# A nanobody against an Ancylobacter excisionase family protein

The target is an excisionase family DNA binding protein from Ancylobacter.

Target sequence: MPIVHSATKAQAEDLRKEVFTLRQLHHVFAIPPSSAYRYMAEGRLQSIKIGGRRLVRRADVETFLAVQAGEDRR

Starting nanobody, numbered sequentially rather than by an antibody scheme: QVQLAESGGGLVQAGGSLRLSCAASGRTFSISNMGWFRQAPGKERDFVAGIMWDGGDTYYADSVKGRFTITRDNYKNTLYLQMDSLKPEDTAVYYCKGVVRLGGGYSYENVWGQGTLVTVSS

The two are predicted to dock like this:
């Protein structure tokens, strides 16, 4: 029996990145960097800086998207 | 707990300049970013400019780009907005805002200053 659990976990980790660069945020979630910075200033999106890179945690993106889906009138 | 205090508002003629200050105090290490917002009478509060606290990335609304400059003094925990080439449409109450991390979780708090009035006469 192949180690399906290990391959599935690796595949799930690839599909479920825990942090995103602003480029990945744009590519994956269609949030351009200029919009991302504006949302951060508005307190709607959070980020951290690690090793010179601006990163957004998955939990923060998901929180942003959940609120956006309920209040997208802009 | 972070407290913000703005200063520097006033009356200025179109084409003039003004510099706003916002002093941050308290748990300033918890600040994620700071920015300036403004509210003209009868209008919603609009974003003006922001700066990330942990790297200094700056970012501006299109309406002020090239005329306004946001800066900070890391040691004084003070945010500045240099406003040049002012127009009557820049007349508003300007608010300093901080986005502050709470504890070690993903919770954040918006902290606002009291506002400072900028009036630009034609």
């Amino acid at each position: 029996m192949p180690i399906v659990h290990s391959a599935t976990k690796a595949q799930a980790e690839d599909l479920r990145k825990e942090v995103f660069t602003l480029r990945q945020l744009h590519h994956v979630f269609a949030i351009p960097p200029s919009s991302a910075y504006r949302y951060m200033a508005e307190g709607r999106l959070q980020s951290i800086k690690i090793g010179g890179r601006r990163l957004v945690r998955r939990a923060d993106v998901e929180t942003f998207l959940a609120v956006q889906a309920g209040e997208d009138r802009r | 707990q972070v407290q913000l205090a703005e200063s520097g508002g006033g009356l200025v003629q179109a084409g003039g300049s003004l510099r706003l200050s916002c002093a941050a105090s308290g748990r300033t290490f918890s600040i994620s970013n700071m920015g300036w917002f403004r509210q003209a009478p009868g209008k919603e509060r609009d974003f003006v400019a922001g700066i990330m606290w942990d790297g200094g990335d700056t970012y501006y609304a299109d309406s002020v780009k090239g005329r306004f400059t946001i800066t900070r003094d890391n040691y004084k925990n003070t945010l500045y907005l240099q406003m040049d080439s002012l127009k009557p449409e820049d007349t508003a109450v300007y608010y300093c805002k901080g986005v502050v991390r709470l504890g070690g979780g993903y919770s954040y708090e918006n902290v606002w200053g009291q506002g400072t009035l900028v009036t630009v006469s034609s």

None of these binders has been made or tested, so every structure and outcome is a computed prediction.

## CDR2 and the contacts around Met40 and Gly43

The first design carries Y59V in CDR2 and is about level by the score with the starting nanobody, which remains the template for further mutations. The binder's Tyr59 rests against the target's Tyr37, and the smaller valine keeps that contact while also touching Arg38. Nearby, the binder's Asp54 and Asp57 lose polar interactions with the target's Lys49, although Asp54 now leans against it. The aromatic ring at 59 appears dispensable.

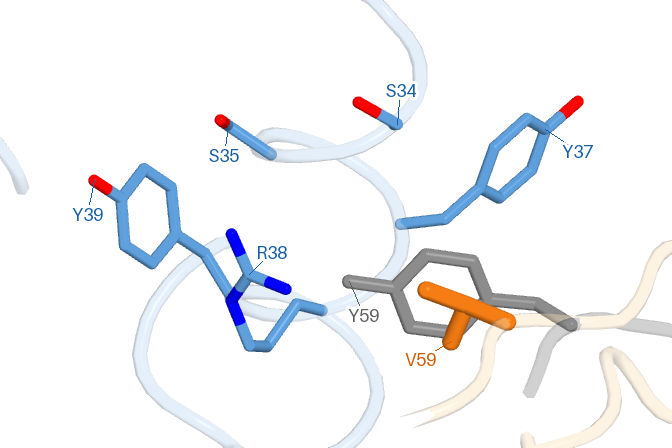
Y59V beside the target's Tyr37 and Arg38, with the old side chain in gray, the new one in orange and target residues in blue. The close-ups each come from a single predicted structure, whose polar contacts are dashed; some don't hold up in repeat predictions, and the text doesn't count them.

D54Q, also in CDR2, is predicted to destabilize the complex. The binder's Asp54 hydrogen bonds to the backbone of the target's Lys49 and forms a salt bridge with Arg54, both strand residues. With glutamine, the nanobody cannot be placed reliably. The longer, neutral side chain probably suits this positively charged patch less well.

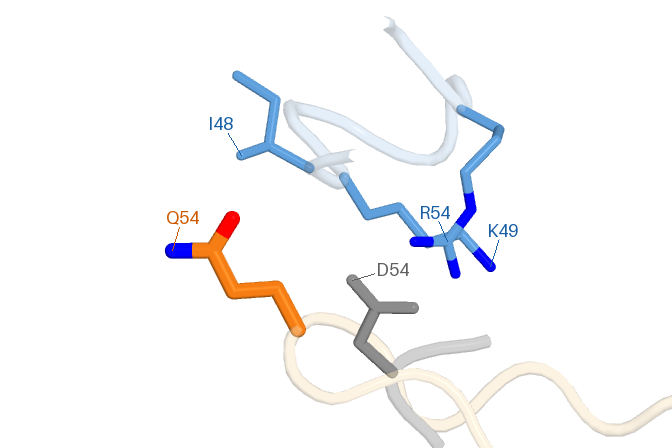
D54Q near the target's Ile48, Lys49 and Arg54.

In CDR3, V99H gives a design that is inferior by the score. The binder's Val99 lies against the target's Gly43, a loop residue with no side chain, and so approaches the backbone closely. The histidine variant has no dependable binding geometry, perhaps because its ring needs more room than this spot offers.

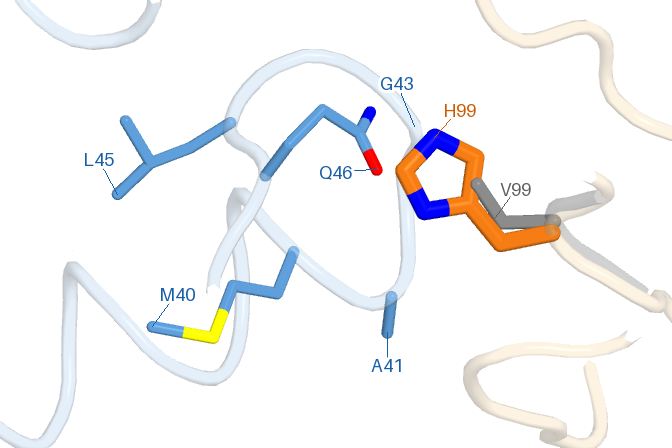
V99H laid onto the template's pose, near the target's Ala41, Gly43 and Gln46.

The CDR1 mutation N33D is predicted to destabilize the complex. The binder's Asn33 hydrogen bonds to the backbone of the target's Met40, whereas the aspartate design has an uncertain pose. The two side chains are almost the same shape, which points to charge as the cause: a carboxylate would sit poorly among the carbonyl oxygens near the end of a helix.

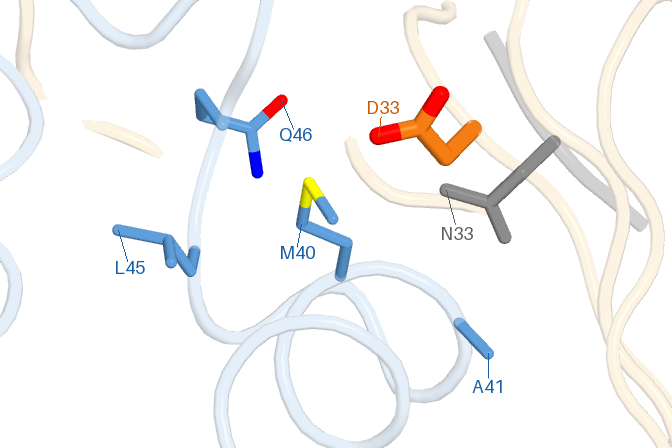
N33D beside the target's Met40 and Ala41.

G55S, in CDR2, is inferior to the template by the score. The binder's Gly55 only grazes the target's Lys49 and Arg54, and the serine design yields no trustworthy placement. Such faint contacts do not explain the result. Glycine may permit a backbone turn that positions the neighboring aspartates.

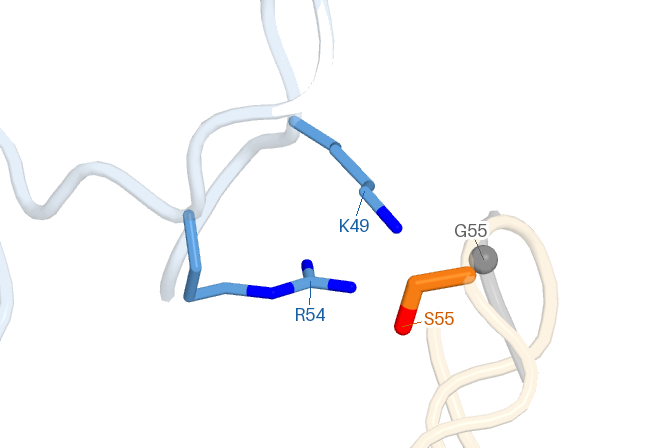
G55S superimposed on the template's pose, near the target's Lys49 and Arg54.

With D57G, the mutation is predicted to destabilize the complex. The binder's Asp57, in CDR2, forms salt bridges with the target's Lys49 and Arg54, and both touches and hydrogen bonds to Tyr37. Glycine has no side chain to do any of this, and the pose becomes doubtful. An acidic group here seems to help anchor the loop.

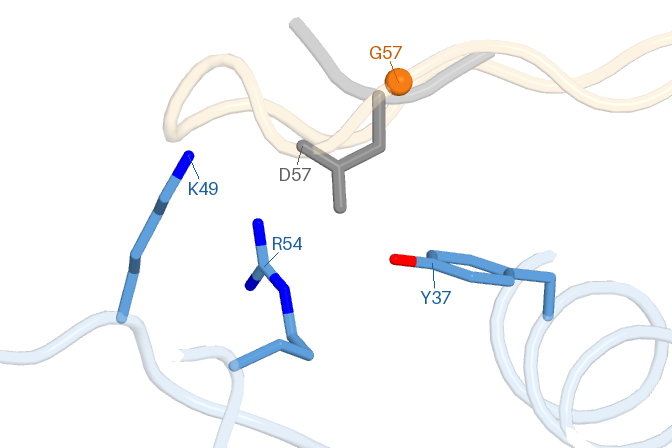
D57G laid onto the template's pose, with the target's Tyr37, Lys49 and Arg54.

## CDR3 and the target's strands

Y106T leaves the design essentially unchanged by the score, and it is not carried forward. The binder's Tyr106, in CDR3, just brushes the target's Arg57, while threonine makes no lasting contact with the target. A large ring can evidently be given up at little cost when it sits at the fringe of the interface.

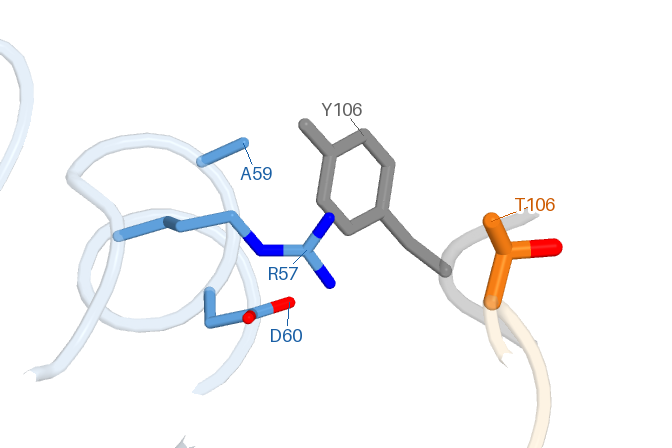
Y106T near the target's Arg57, Ala59 and Asp60.

The mutation V99I is predicted to destabilize the complex. Isoleucine keeps the branched, nonpolar character of the binder's Val99 and adds just one carbon, yet the fit against the target's Gly43 gives way to an unreliable pose. Together with the histidine result, this suggests that the position is limited by size.

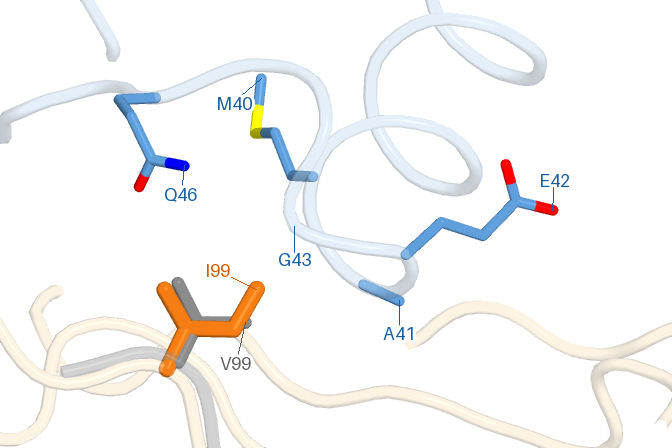
V99I superimposed on the template's pose, near the target's Ala41, Glu42 and Gly43.

D54L produces a design inferior by the score. Leucine resembles the binder's Asp54 in outline, but its side chain can neither hydrogen bond to the backbone of the target's Lys49 nor pair with Arg54. No convincing pose emerges. Since polar glutamine also falls short, the site probably calls for a compact, negatively charged group.

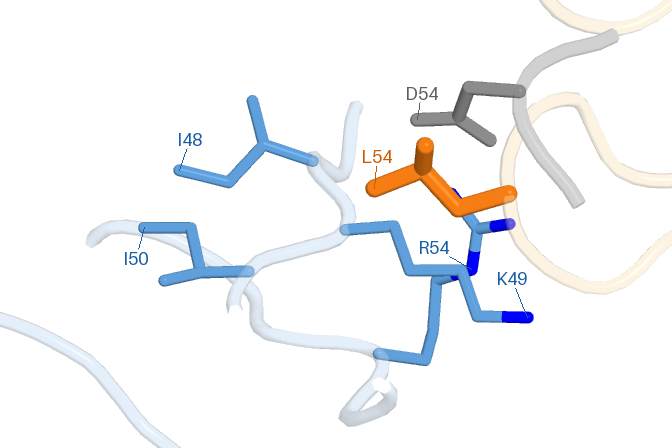
D54L laid onto the template's pose, beside the target's Lys49 and Arg54.

## The surface around Ala41 and Gln46

The next design combines S32T in CDR1 with M52I in CDR2. It is superior by the score and becomes the template. The binder's Ser32 hardly reaches the target's Gln46, whereas Thr32 hydrogen bonds to it. The binder's Ile52 keeps the methionine's contacts with the target's Met40 and Arg54 but leaves Tyr37.

The neighbors shift too. The binder's Asn33 gains a hydrogen bond to the target's Ala41 backbone and a contact with Gly43, and framework residue Phe47 meets the target's Glu42. The binder's Asp57 and Lys97 lose hydrogen bonds to Tyr37 and Ala41, respectively. Both new side chains branch near the backbone and may steady their loops, but neither mutation can be credited alone.

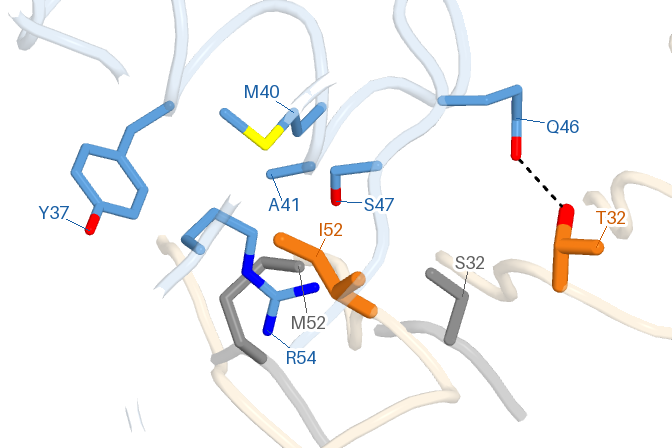
S32T and M52I with the target's Tyr37, Met40, Gln46 and Arg54.

N110G, in CDR3, is predicted to destabilize the complex. The binder's Asn110 has no persistent contact with the target, so the contacts do not explain why the glycine design lacks a well-defined pose. One possibility is that the added flexibility loosens CDR3.

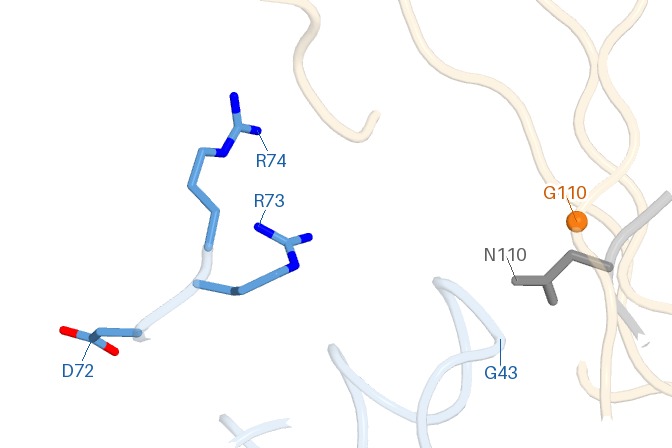
N110G with the target's Gly43, Asp72, Arg73 and Arg74.

By the score, G50M is inferior to the template. The binder's Gly50, in CDR2, makes only a glancing contact with the target's Ala41, and with methionine the nanobody's placement is uncertain. A light contact need not mean there is a cavity to fill. Having no side chain here may be what lets the target's helix come close.

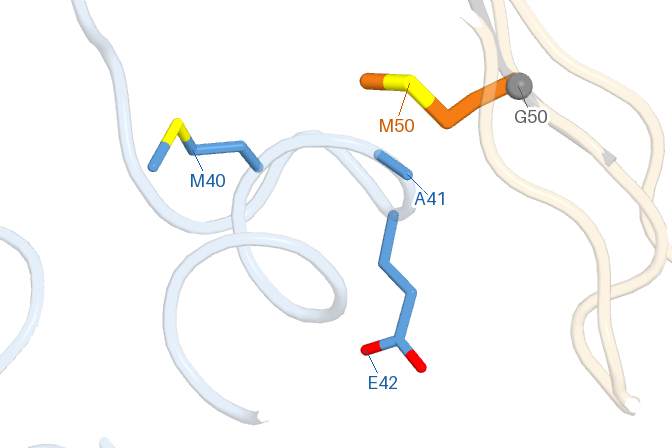
G50M superimposed on the template's pose, near the target's Met40, Ala41 and Glu42.

## The patch at Lys49 and Arg54

D54W is predicted to destabilize the complex severely. In the current template, the binder's Asp54 lies against the target's Lys49 and hydrogen bonds to its backbone, while its own backbone bonds to Arg54. The tryptophan design has no credible pose. Like glutamine and leucine, tryptophan removes the charge, and its much greater bulk may account for the larger penalty.

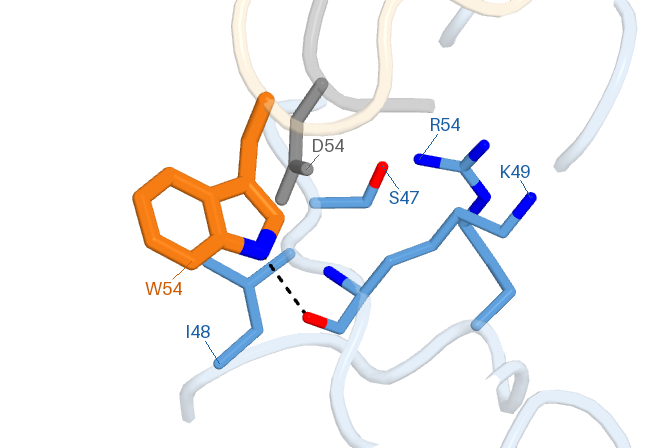
D54W beside the target's Ser47, Ile48, Lys49 and Arg54.

The mutation D57E is predicted to stabilize the complex, and this design takes over as the template. The binder's Asp57 forms salt bridges with the target's Lys49 and Arg54, while Glu57 keeps only the one to Arg54. The backbone of the binder's Gly105 gains a hydrogen bond to the target's Arg57, and the binder's Ile52 and Asp54 lose their contact and backbone bond, respectively, with Arg54. These exchanges do not clearly explain the gain. Unlike glycine, glutamate preserves the charge, and its extra reach may allow a more relaxed pairing.

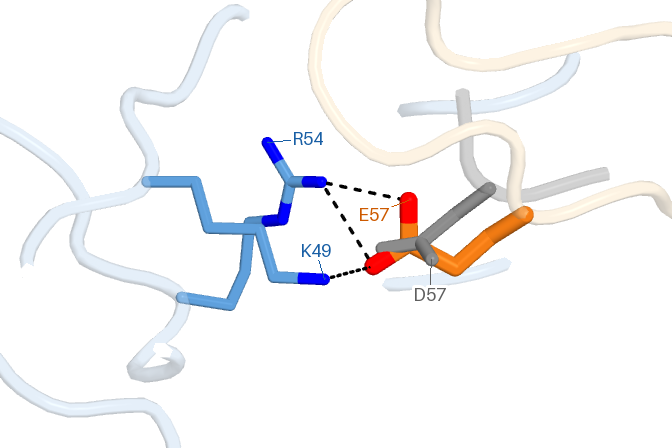
D57E facing the target's Lys49 and Arg54.

## The Tyr37 helix and the loop that follows it

N33T is superior by the score and joins the template. The binder's Asn33 hydrogen bonds to the backbone of the target's Met40 and Ala41 and touches Gly43. Threonine gives up those bonds and nestles against Ala41 and Gly43. In CDR3, the binder's Gly105 and Tyr106 lose contact with the target's Arg57 and Ala59. Read alongside the aspartate result, this suggests that position 33 needs a small, uncharged side chain that fits closely, with hydrogen bonding optional.

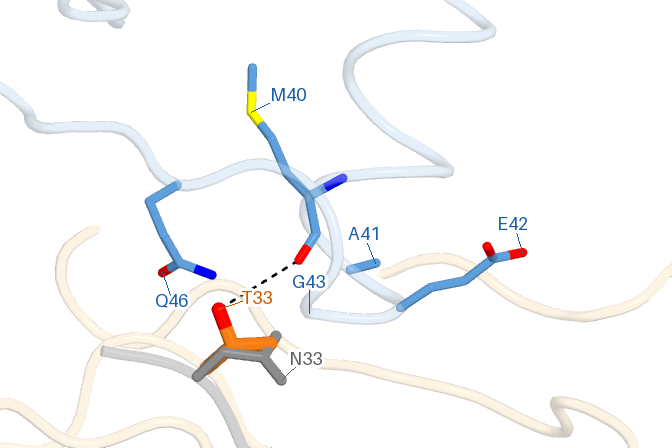
N33T beside the target's Met40, Ala41 and Gly43.

Together, T32I and G50F give a design far inferior by the score, with no reliable pose. Isoleucine lacks the hydroxyl with which the binder's Thr32 can bond to the target's Gln46. Phenylalanine puts a rigid ring where the binder's Gly50 skims the target's Ala41. Crowding at 50 would agree with the methionine result, but the penalty cannot be divided between the two mutations.

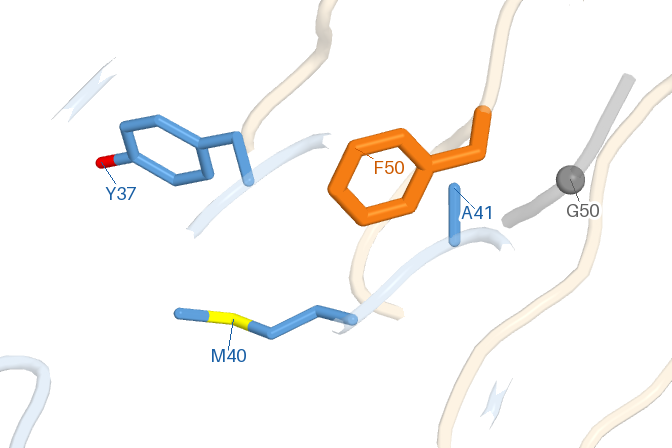
G50F near the target's Tyr37, Met40 and Ala41.

In CDR3, Y108W is predicted to destabilize the complex. The binder's Tyr108 lies against the target's Gln46 and Asp60 and hydrogen bonds to Asp60. Tryptophan still touches both residues but loses the hydrogen bond. The larger ring apparently does not make up for the missing tyrosine hydroxyl.

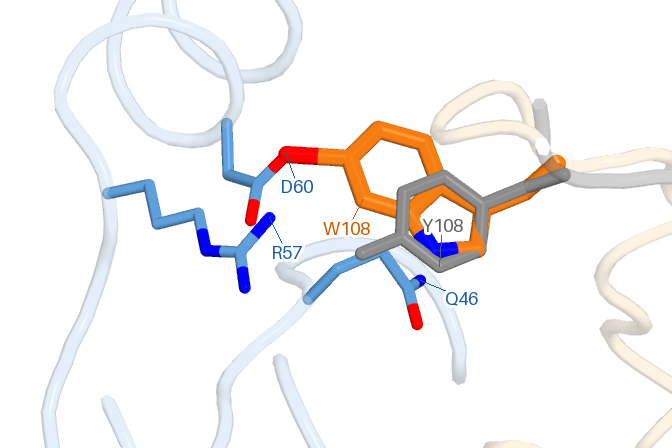
Y108W with the target's Gln46, Arg57 and Asp60.

Y59D is predicted to stabilize the complex, and it is kept. In this template the binder's Tyr59 rests against the target's Arg38 and Ala41. Aspartate leaves Ala41 but stays against Arg38 and forms a salt bridge with it. The same arginine also gains a contact with the binder's Phe47 and a hydrogen bond to the backbone of its Tyr60. Since valine made little difference in the starting template, the benefit probably comes from complementary charge rather than simply from removing the ring.

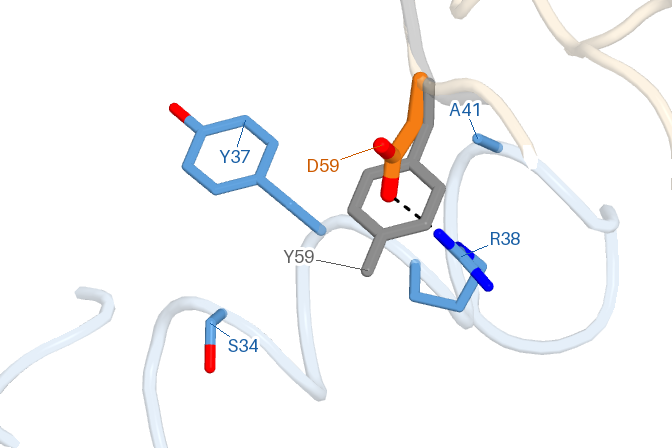
Y59D beside the target's Tyr37, Arg38 and Ala41.

## What the target asks of a binder

The best design carries S32T, N33T, M52I, D57E and Y59D. It is far superior to the starting nanobody by the score, although its predicted interface is only moderately confident.

Final sequence: QVQLAESGGGLVQAGGSLRLSCAASGRTFSITTMGWFRQAPGKERDFVAGIIWDGGETDYADSVKGRFTITRDNYKNTLYLQMDSLKPEDTAVYYCKGVVRLGGGYSYENVWGQGTLVTVSS

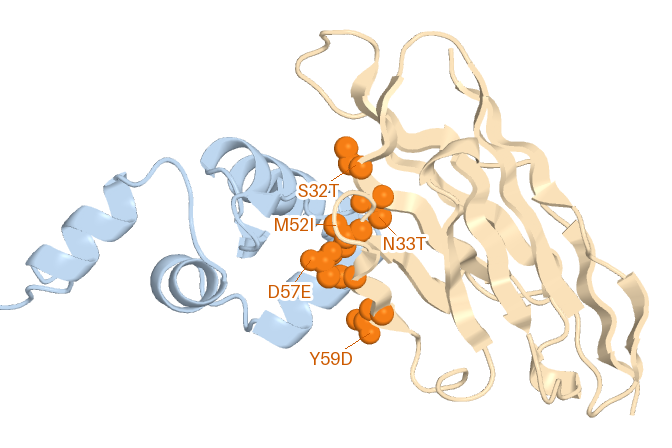
The whole final complex, with the target in pale blue, the binder in pale orange and the side chains that differ from the start as orange spheres.

The predictions favor acidic CDR2 side chains opposite the target's arginines. The binder's Asp54 and Glu57 pair with Arg54, and its Asp59 pairs with Arg38, aided by the backbone of Tyr60. Between these charges, the binder's Ile52 supplies nonpolar contact with the target's Tyr37 and Met40.

Around the target's Ala41, Glu42 and Gly43, the predictions favor a close fit from small, uncharged binder residues: threonine at 33, glycine at 50 and valine at 99. The framework residues Phe37 and Phe47 cover this end of the helix, and the binder's Lys97 hydrogen bonds to the Glu42 backbone, though none of these three was varied. The target's Gln46 is met by a hydrogen bond from Thr32 and by the ring of Tyr108, which is preferred to tryptophan.

The changes to avoid, according to the predictions, are removing the acid at binder position 54 or 57, placing a negative charge at 33, and adding bulk at 50 or 99. Gly55 and Asn110 are also best retained, since replacing either is predicted to destabilize the complex even though they make little or no contact with the target.